Q: The target is a type II toxin-antitoxin system RelE/ParE family toxin from Acidobacteriota.

Target sequence: MRRLFLLTPEAKSDLEQILLDIAEDSPDTAERLRQEFYEGLQSLGRLPGIGHYHDELLSRKYRFWNFYSYVVAYVWEARPIQVISVVHGARDLAVFFNLRVGQDT

Starting antibody Fv: VH: EVQLVESGGGLVQPGGSLRLSCAASGFNLRFGHNSWVRQAPGKGLEWVATISAIGGSTYYLDSVKGRFTISRDSSKNTLYLQMNSLRAEDTAVYYCAPLDFKDNLYWGQGTLVTVSS VL: DIQMTQSPSSLSASVGDRVTITCKASQNISQFLAWYQQKPGKAPKTLIYLANSLETGVPSRFSGSGSGTDFTLTISSLQPEDFATYFCLQAYSFPFTFGQGTKVEIK

This is the structural model for those sequences.
């Protein structure tokens, strides 16, 4: 089966930390969410234009997709799409993305 | 086996309302970007609305904004299109369109909406 | 809105012919184009996604090419079951828009 997405090492780390926190309360919930995330990313990789821009956060090289309360950023014209982060929407996204993608400018 | 089955079409007067349903089996609608596409008699295809996976952001064709509402009930694995203030130009076969699904997922059979006095 | 113009509107061909259908976008849509097949009285079926990726179960005689504004669907050797109407779809940005269709008829 052809995978239509890939995660950067940083995005994998984001996801694993989220799932570890959930698994402390429910390993079954964490595994279900992992599968849901991968299924959602496969659909996103087939139709990357569904995601939206956040010009205040990142250039238009990137689009954003909501997965529950998390914000997923990806390089949307890459083939396969490249997920660069998974971050809770309650965090300061401008600070987060400035550190993740930009040089310390 | 994967299926999409539309229902809820019919004959309605201008200004009337209908709710279309698209029942899915064999896969979970919540993890896909679900769309309605329509085809007027003898005409081409026209995208109408999309609801995004999980987050549920909605997008509409300009001519239906404010009149149509796309929604999803995950417990029933069903996509809906609530159509209000119907006009003659809304007459079409409405398809539940799997624009982002793989593995030979066919569109539903369509449900005919006829808006006429 | 992004307009998609298909050429030709219709064509007649014989079994075994090579058939080429084009789709032109009013602006750059990168690779975000799909091709669909619709037979009379039936719902559309996906053939090609992301301009050139063949959908599962679609015969290898179908191929897609192009990026940017100019896209082509090719049927290398037309078969009896390929007589249908073909649509392109841009999925670069909302509203998603279809081409007007190309009817392929038996000669």
């Amino acid at each position: 089966m052809r995978r239509l997405f890939l995660l950067t090492p940083e995005a994998k780390s984001d996801l694993e930390q989220i799932l570890l926190d959930i698994a402390e309360d429910s390993p079954d919930t964490a595994e279900r969410l992992r599968q849901e995330f991968y299924e959602g990313l496969q659909s996103l990789g087939r139709l990357p234009g569904i995601g939206h821009y956040h010009d205040e956060l990142l250039s238009r090289k990137y689009r954003f997709w909501n997965f529950y309360s998390y914000v997923v950023a990806y390089v949307w014209e890459a083939r396969p799409i490249q997920v660069i982060s998974v971050v809770h929407g309650a965090r300061d996204l401008a600070v987060f993305f400035n550190l993740r993608v930009g040089q310390d400018t | 086996e994967v299926q999409l089955v539309e229902s809820g079409g019919g004959l309605v007067q201008p200004g009337g309302s209908l709710r279309l349903s698209c029942a899915a089996s064999g896969f979970n609608l919540r993890f896909g970007h679900n769309s309605w596409v329509r085809q007027a008699p003898g005409k081409g295809l026209e995208w109408v609305a999309t609801i995004s996976a999980i987050g549920g952001s909605t997008y509409y064709l300009d001519s239906v904004k404010g009149r149509f509402t796309i929604s999803r009930d995950s417990s029933k694995n069903t996509l809906y299109l609530q159509m209000n203030s119907l006009r003659a130009e809304d007459t079409a076969v409405y398809y539940c369109a799997p624009l982002d699904f793989k593995d030979n997922l066919y569109w539903g059979q369509g449900t005919l909406v006829t808006v006429s006095s | 809105d992004i307009q998609m113009t298909q050429s030709p509107s219709s064509l007649s061909a014989s079994v075994g012919d090579r058939v080429t259908i084009t789709c032109k976008a009013s602006q750059n849509i990168s690779q975000f184009l799909a091709w669909y097949q619709q037979k009379p009285g039936k719902a559309p079926k996906t053939l090609i996604y992301l301009a050139n990726s063949l959908e599962t179960g679609v015969p290898s005689r179908f191929s897609g090419s192009g990026s940017g504004t100019d896209f082509t669907l090719t049927i290398s050797s037309l078969q009896p079951e390929d007589f249908a109407t073909y649509f392109c779809l841009q999925a670069y940005s909302f509203p998603f828009t279809f081409g007007q269709g190309t009817k392929v008829e038996i000669k």

A: The structures and binding effects described here are all computed, and none of these binders has been made or tested.

Q: With each chain numbered sequentially, the first trial changes Y to V at light-chain position 92, in CDR-L3. The tyrosine rests against target W76, and its backbone hydrogen-bonds to target R63. What happens?

A: Predicted binding is weaker, so the starting design remains the parent, the best design so far. Valine keeps the backbone bond but loses W76, and heavy-chain A53 loses its backbone bond to target W65. In these surroundings, the shorter side chain probably leaves the tryptophan less well covered.

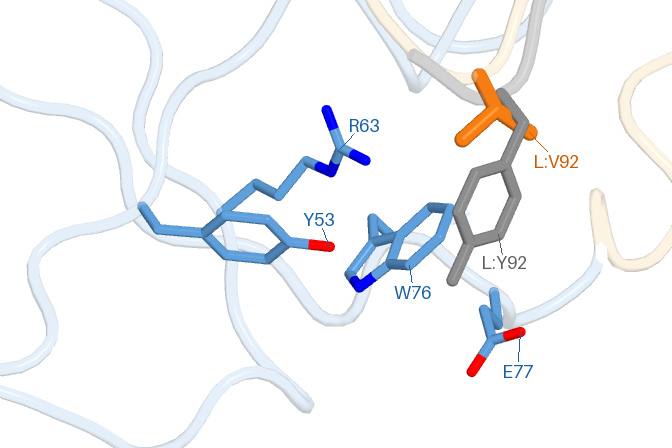
Light-chain Y to V at position 92, with the old side chain gray, the new one orange, and target residues including R63 and W76 blue. These views use one predicted model apiece and draw its polar contacts as dashes; the text goes by what most predictions agree on, which may be fewer bonds.

Q: Heavy-chain D100, in CDR-H3, lies against target L47. What does D to A at position 100 do?

A: It is expected to enhance affinity, and this design becomes the parent. Alanine keeps the L47 contact and adds a backbone hydrogen bond to target S43, while heavy-chain H33 now reaches target L44. A small nonpolar group likely suits a leucine neighbor better than a carboxylate, which is costly to pull out of water.

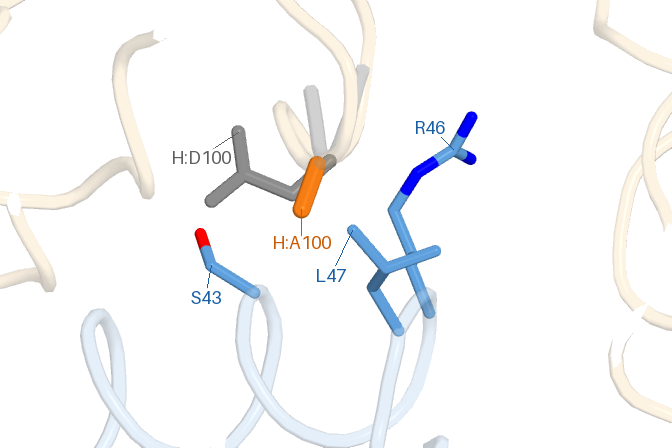
Heavy-chain D to A at position 100, with target S43, R46 and L47.

Q: That alanine touches target L47 and bonds to target S43. How about A to P at heavy-chain position 100?

A: The modelled interaction gets weaker, so alanine stays. Proline contacts target R46 instead of those two residues. Heavy-chain H33 also loses target L44, and light-chain F96 loses target I50. Proline restricts the backbone and has no amide hydrogen to donate, which may disturb how the loop sits.

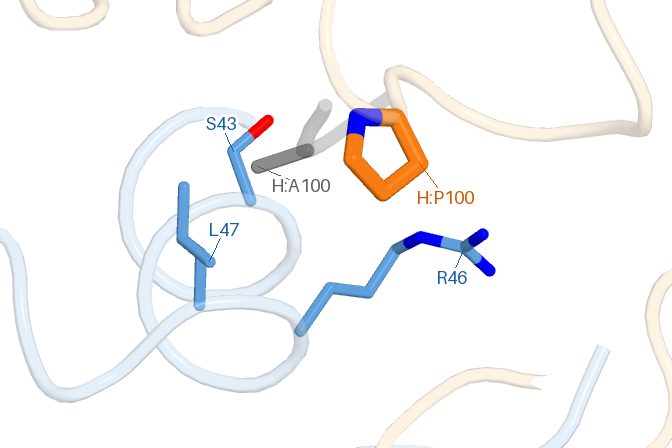
Heavy-chain A to P at position 100, with target S43, R46 and L47.

Q: In CDR-H2, heavy-chain A53 makes a backbone hydrogen bond to target W65. What follows from A to W at position 53?

A: Predicted binding is reduced, and the parent stands. Tryptophan touches target E36, E39, G40, W65 and F67, but the backbone bond disappears. Heavy-chain F31, H33 and I54 also lose their links to target S43, L44 and W65, respectively. The bulky ring seems to make its contacts by pushing neighbors out of place.

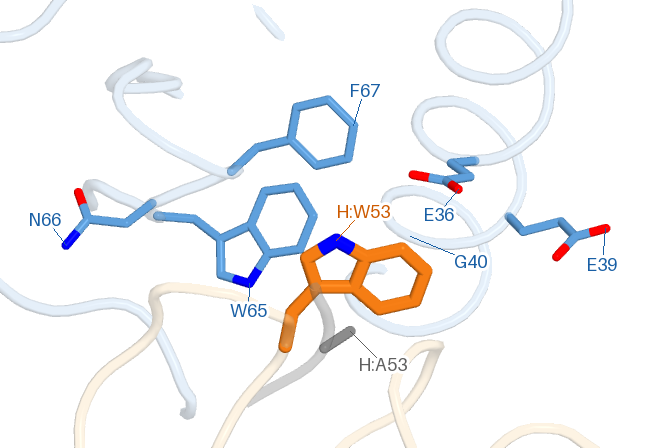
Heavy-chain A to W at position 53, with target E36, E39, G40, W65 and F67.

Q: Light-chain L50, in CDR-L2, nestles against target P48 and R79, with a backbone bond to R79. What about L to K at position 50?

A: This change is expected to reduce affinity and is dropped. Lysine retains those contacts and adds a hydrogen bond to the backbone of target G45, but it brings a positive charge close to R79. Repulsion, or the cost of confining a charge where leucine sat, may outweigh the new bond.

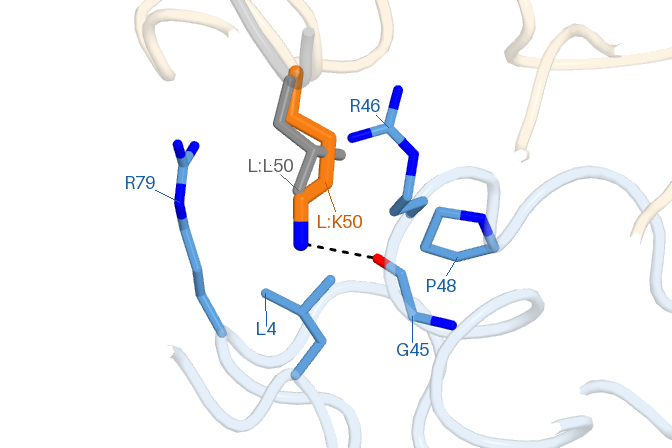
Light-chain L to K at position 50, with target G45, P48 and R79.

Q: Light-chain F32, in CDR-L1, touches target P48, W76 and E77. How does F to V at position 32 fare?

A: Predicted binding is weaker, and the parent keeps phenylalanine. Valine reaches only P48. Light-chain S30 picks up a contact with E77, but light-chain Q31 and heavy-chain Y59 lose hydrogen bonds to the backbones of target E77 and I50, respectively. Valine is probably too short to span the space between P48 and W76.

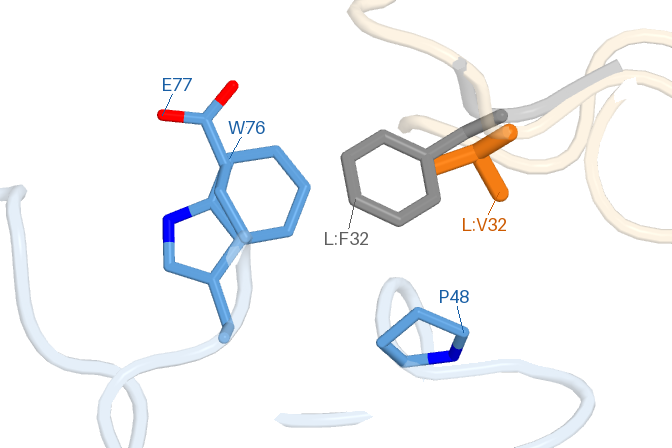
Light-chain F to V at position 32, with target P48, W76 and E77.

Q: Light-chain S53, in CDR-L2, hydrogen-bonds to target R79. What is the effect of S to E at position 53?

A: Predicted binding is essentially unchanged, so the parent stays. Glutamate forms salt bridges with target R2 and R79 and lies along R79, while light-chain L50 loses its close fit against that arginine. The gains and the loss may cancel, and salt bridges often add little where water competes for the charges.

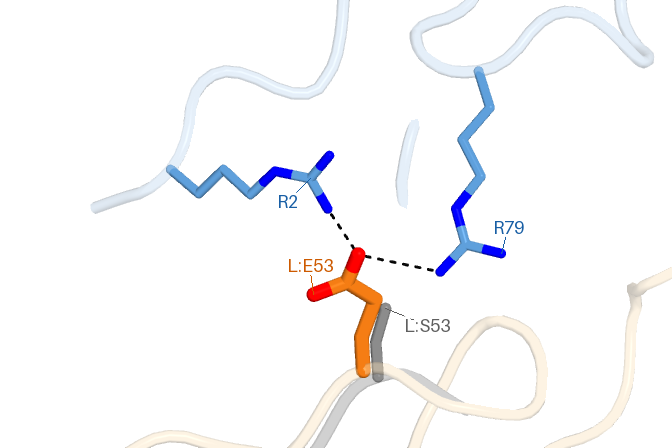
Light-chain S to E at position 53, with target R2 and R79.

Q: Light-chain Q31, in CDR-L1, hydrogen-bonds to target R79 and to the backbone of target E77. And with Q to N at position 31?

A: The modelled interaction gets weaker, and glutamine is retained. Asparagine only grazes R79 and makes neither bond, although light-chain Y49 gains a contact with target L4. The amide group is the same, but one methylene less apparently leaves it out of reach.

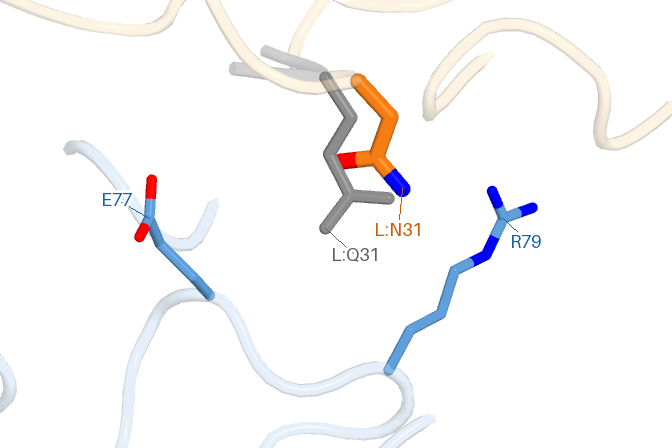
Light-chain Q to N at position 31, with target E77 and R79.

Q: Heavy-chain R30, in CDR-H1, forms a salt bridge with target E36 and a hydrogen bond with target Y68. What does R to W at position 30 bring?

A: Predicted affinity is about the same, and the change is not kept. Tryptophan gives up the salt bridge but still bonds to Y68 and now leans against it. Light-chain Y49 also gains target L4. The aromatic contact may make up for the lost charge pair.

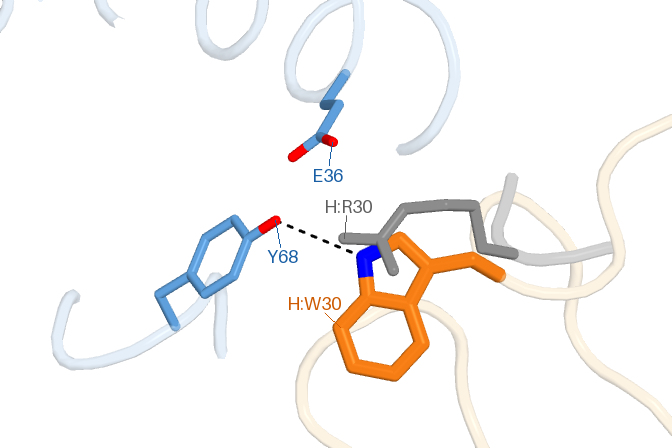
Heavy-chain R to W at position 30, with target E36 and Y68.

Q: Back at light-chain S53, with its hydrogen bond to target R79, what about S to R at position 53?

A: Predicted binding holds about level, leaving serine in place. The new arginine lies against target R2 and R79 despite their like charges, and light-chain L50 again loses its close fit against R79. Since neither charge makes a clear difference, this position is probably exposed enough for water to screen it.

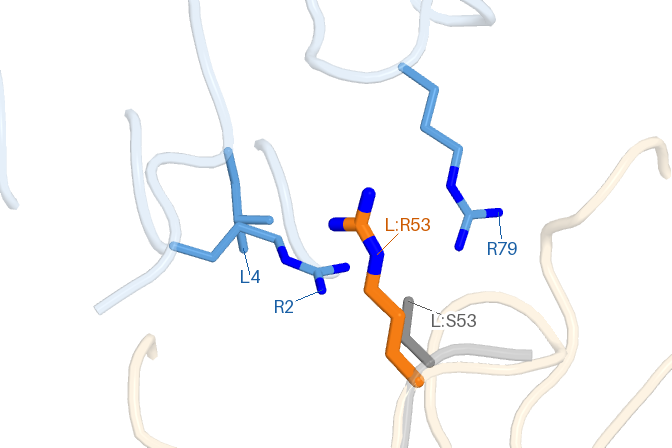
Light-chain S to R at position 53, with target R2, L4 and R79.

Q: The parent's light-chain F32 contacts target P48, W76 and E77. What happens with F to L at position 32?

A: Predicted binding is improved, and this becomes the parent, carrying heavy-chain A100 with it. Leucine holds P48 and W76, while light-chain S30 now touches W76 and E77. Heavy-chain H33 loses target L44, and heavy-chain A53 and Y59 lose their hydrogen bonds to target W65 and I50, so the contacts alone do not fully explain the gain. Leucine may fit best because it reaches farther than valine yet leaves more room than phenylalanine.

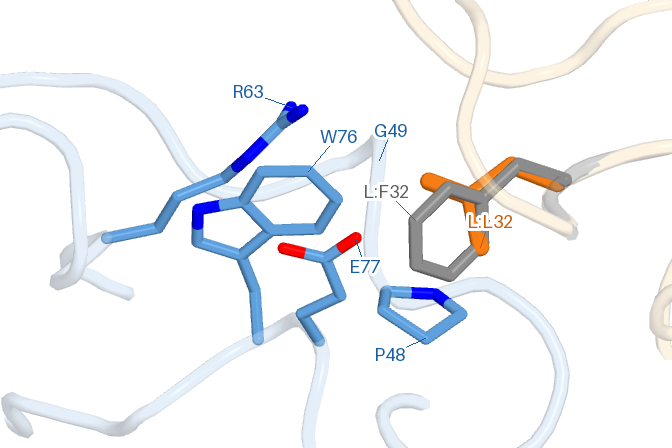
Light-chain F to L at position 32, with target P48, W76 and E77.

Q: Heavy-chain S52, in CDR-H2, only brushes target I50. How does S to D at position 52 turn out?

A: The modelled interaction is about as strong as before, so the parent stands. Aspartate makes glancing contact with target I50 and W65. Elsewhere, heavy-chain I54 reaches target E36, and light-chain Y92 hydrogen-bonds to target Y53. Neither side chain at 52 engages the target much, which likely explains the tolerance.

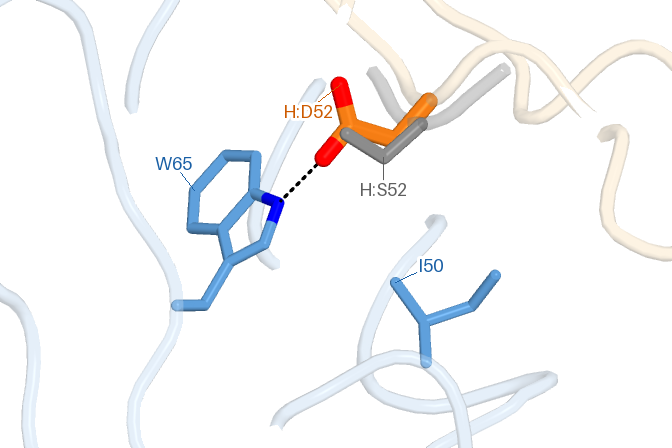
Heavy-chain S to D at position 52, with target I50 and W65.

Q: Heavy-chain I54, in the same loop, sits against target W65, F67 and Y68. What comes of I to F at position 54?

A: There is no clear shift in predicted binding, and isoleucine stays. Phenylalanine keeps those aromatic partners and extends to target E36 and G40. Either hydrophobic side chain seems to cover the aromatic patch adequately, with the extra reach adding little.

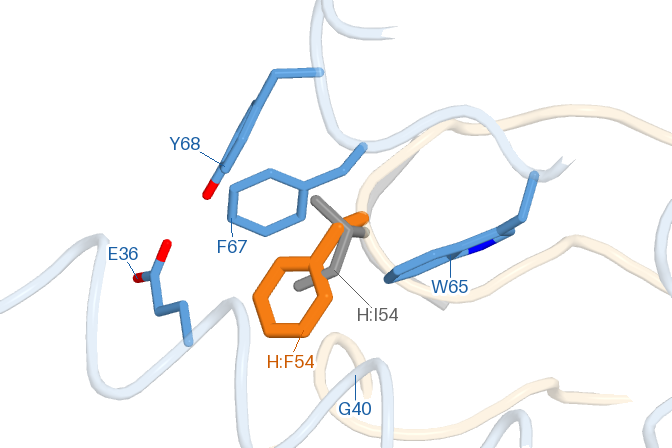
Heavy-chain I to F at position 54, with target E36, G40, W65, F67 and Y68.

Q: Heavy-chain F101, in CDR-H3, hydrogen-bonds through its backbone to target R46. What about F to S at position 101?

A: Predicted binding is much the same, and the change is set aside. Serine has only a faint contact with R46, without the backbone bond. That suggests neither the ring nor this bond contributes much.

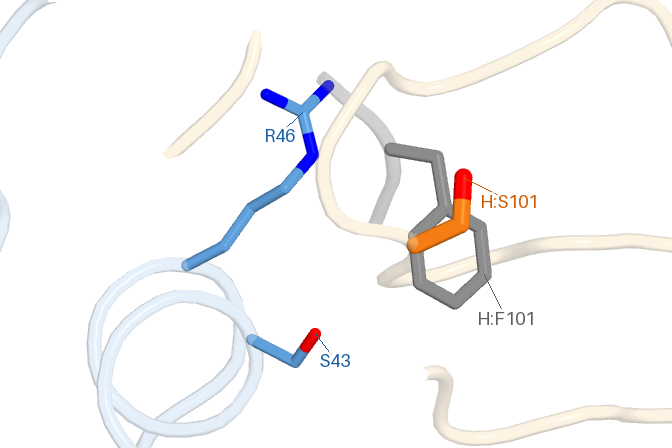
Heavy-chain F to S at position 101, with target S43 and R46.

Q: Heavy-chain N104, also in CDR-H3, has no lasting contact with the target. What does N to S at position 104 do?

A: It leaves predicted affinity about where it was, and the parent is kept. Serine makes no steady contact either, so the target probably has little chance to distinguish these small polar residues.

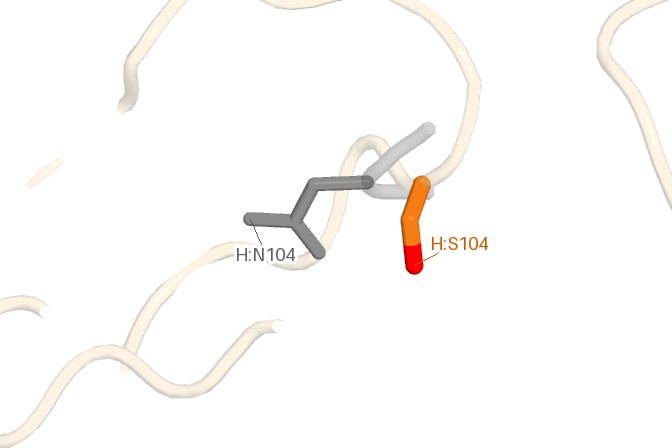
Heavy-chain N to S at position 104, with no target residue close enough to be drawn.

Q: Light-chain Y92 still touches target W76 and bonds through its backbone to target R63. How does Y to V at position 92 fare in the current parent?

A: This time predicted binding is roughly unchanged, and tyrosine remains. Valine keeps both the R63 bond and the W76 contact it lost in the first trial. The parent now has light-chain L32 and heavy-chain A100, and the leucine, which also touches W76, may let a smaller residue suffice. The same change can fare differently once its surroundings change.

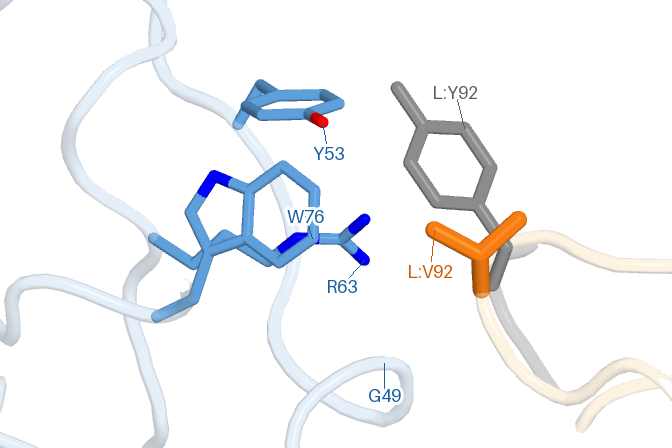
Light-chain Y to V at position 92, with target Y53, R63 and W76.

Q: Heavy-chain F31, in CDR-H1, lies against target E36 and E39, with a backbone bond to target S43. What about F to N at position 31?

A: The modelled interaction is neither clearly stronger nor weaker, so phenylalanine stays. Asparagine loses E36 but keeps the S43 bond and the E39 contact, adding a hydrogen bond to E39. On this acidic stretch of helix, a polar bond appears to serve about as well as the ring.

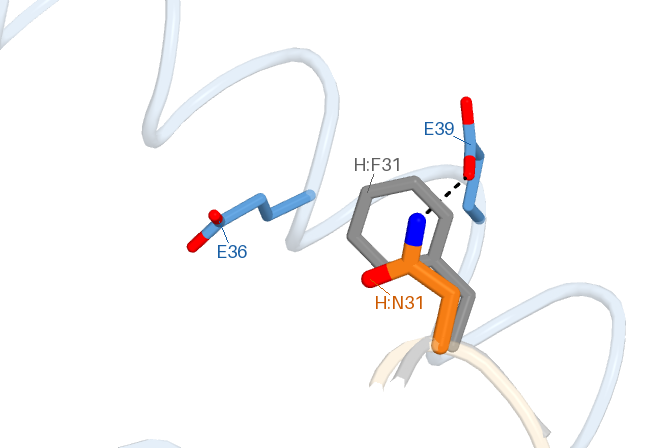
Heavy-chain F to N at position 31, with target E36 and E39.

Q: What of Y to W at light-chain position 92, where tyrosine contacts target W76 and makes the backbone bond to target R63?

A: Predicted binding is far weaker, and the change is discarded. Tryptophan keeps both interactions and adds target E77, while light-chain S30 loses W76. The larger ring may crowd this corner, though the contacts do not account for so large a drop.

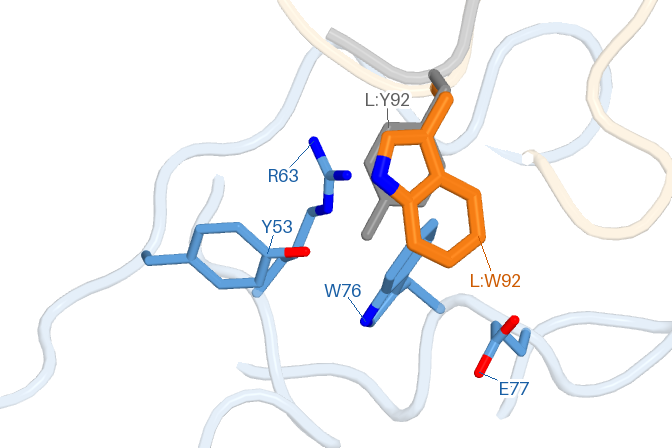
Light-chain Y to W at position 92, with target R63, W76 and E77.

Q: Which design is best overall?

A: It is the one with D to A at heavy-chain position 100 and F to L at light-chain position 32. Its predicted binding is much stronger than the starting design's, and its interface is modelled with confidence. In this model, the backbone of heavy-chain A100 bonds to target R46 rather than S43.

Final sequence: VH: EVQLVESGGGLVQPGGSLRLSCAASGFNLRFGHNSWVRQAPGKGLEWVATISAIGGSTYYLDSVKGRFTISRDSSKNTLYLQMNSLRAEDTAVYYCAPLAFKDNLYWGQGTLVTVSS VL: DIQMTQSPSSLSASVGDRVTITCKASQNISQLLAWYQQKPGKAPKTLIYLANSLETGVPSRFSGSGSGTDFTLTISSLQPEDFATYFCLQAYSFPFTFGQGTKVEIK

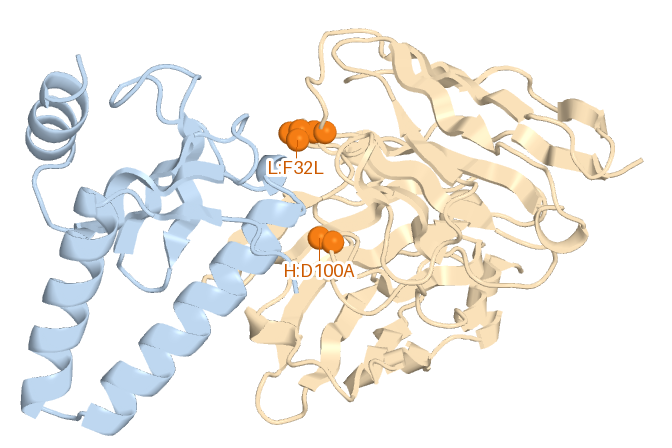
The whole final complex, with the target pale blue, the binder pale orange, and the side chains that differ from the start as orange spheres.

Q: What does this target want from a binder?

A: The predictions favor well-fitted nonpolar side chains around target L47, P48, I50 and W76. That means a small alanine at heavy-chain 100 and leucines at light-chain 32 and 50. Heavy-chain H33 and light-chain A91, F94 and F96 also line this patch, though no trial varies them. Light-chain 92 suits tyrosine, or valine in the final setting.

Around that core, they favor glutamine's reach at light-chain 31, toward target R79, and a small residue at heavy-chain 53. Isoleucine or phenylalanine at heavy-chain 54 covers target W65, F67 and Y68. Light-chain 53 and heavy-chain 30, 31, 52, 101 and 104 tolerate the changes tried.

The predictions disfavor tryptophan at heavy-chain 53 and especially light-chain 92, aspartate or proline at heavy-chain 100, lysine at light-chain 50, and side chains that fall short at light-chain 31 and 32. Here, modelled affinity depends more on fit than on added bulk or extra charge pairs.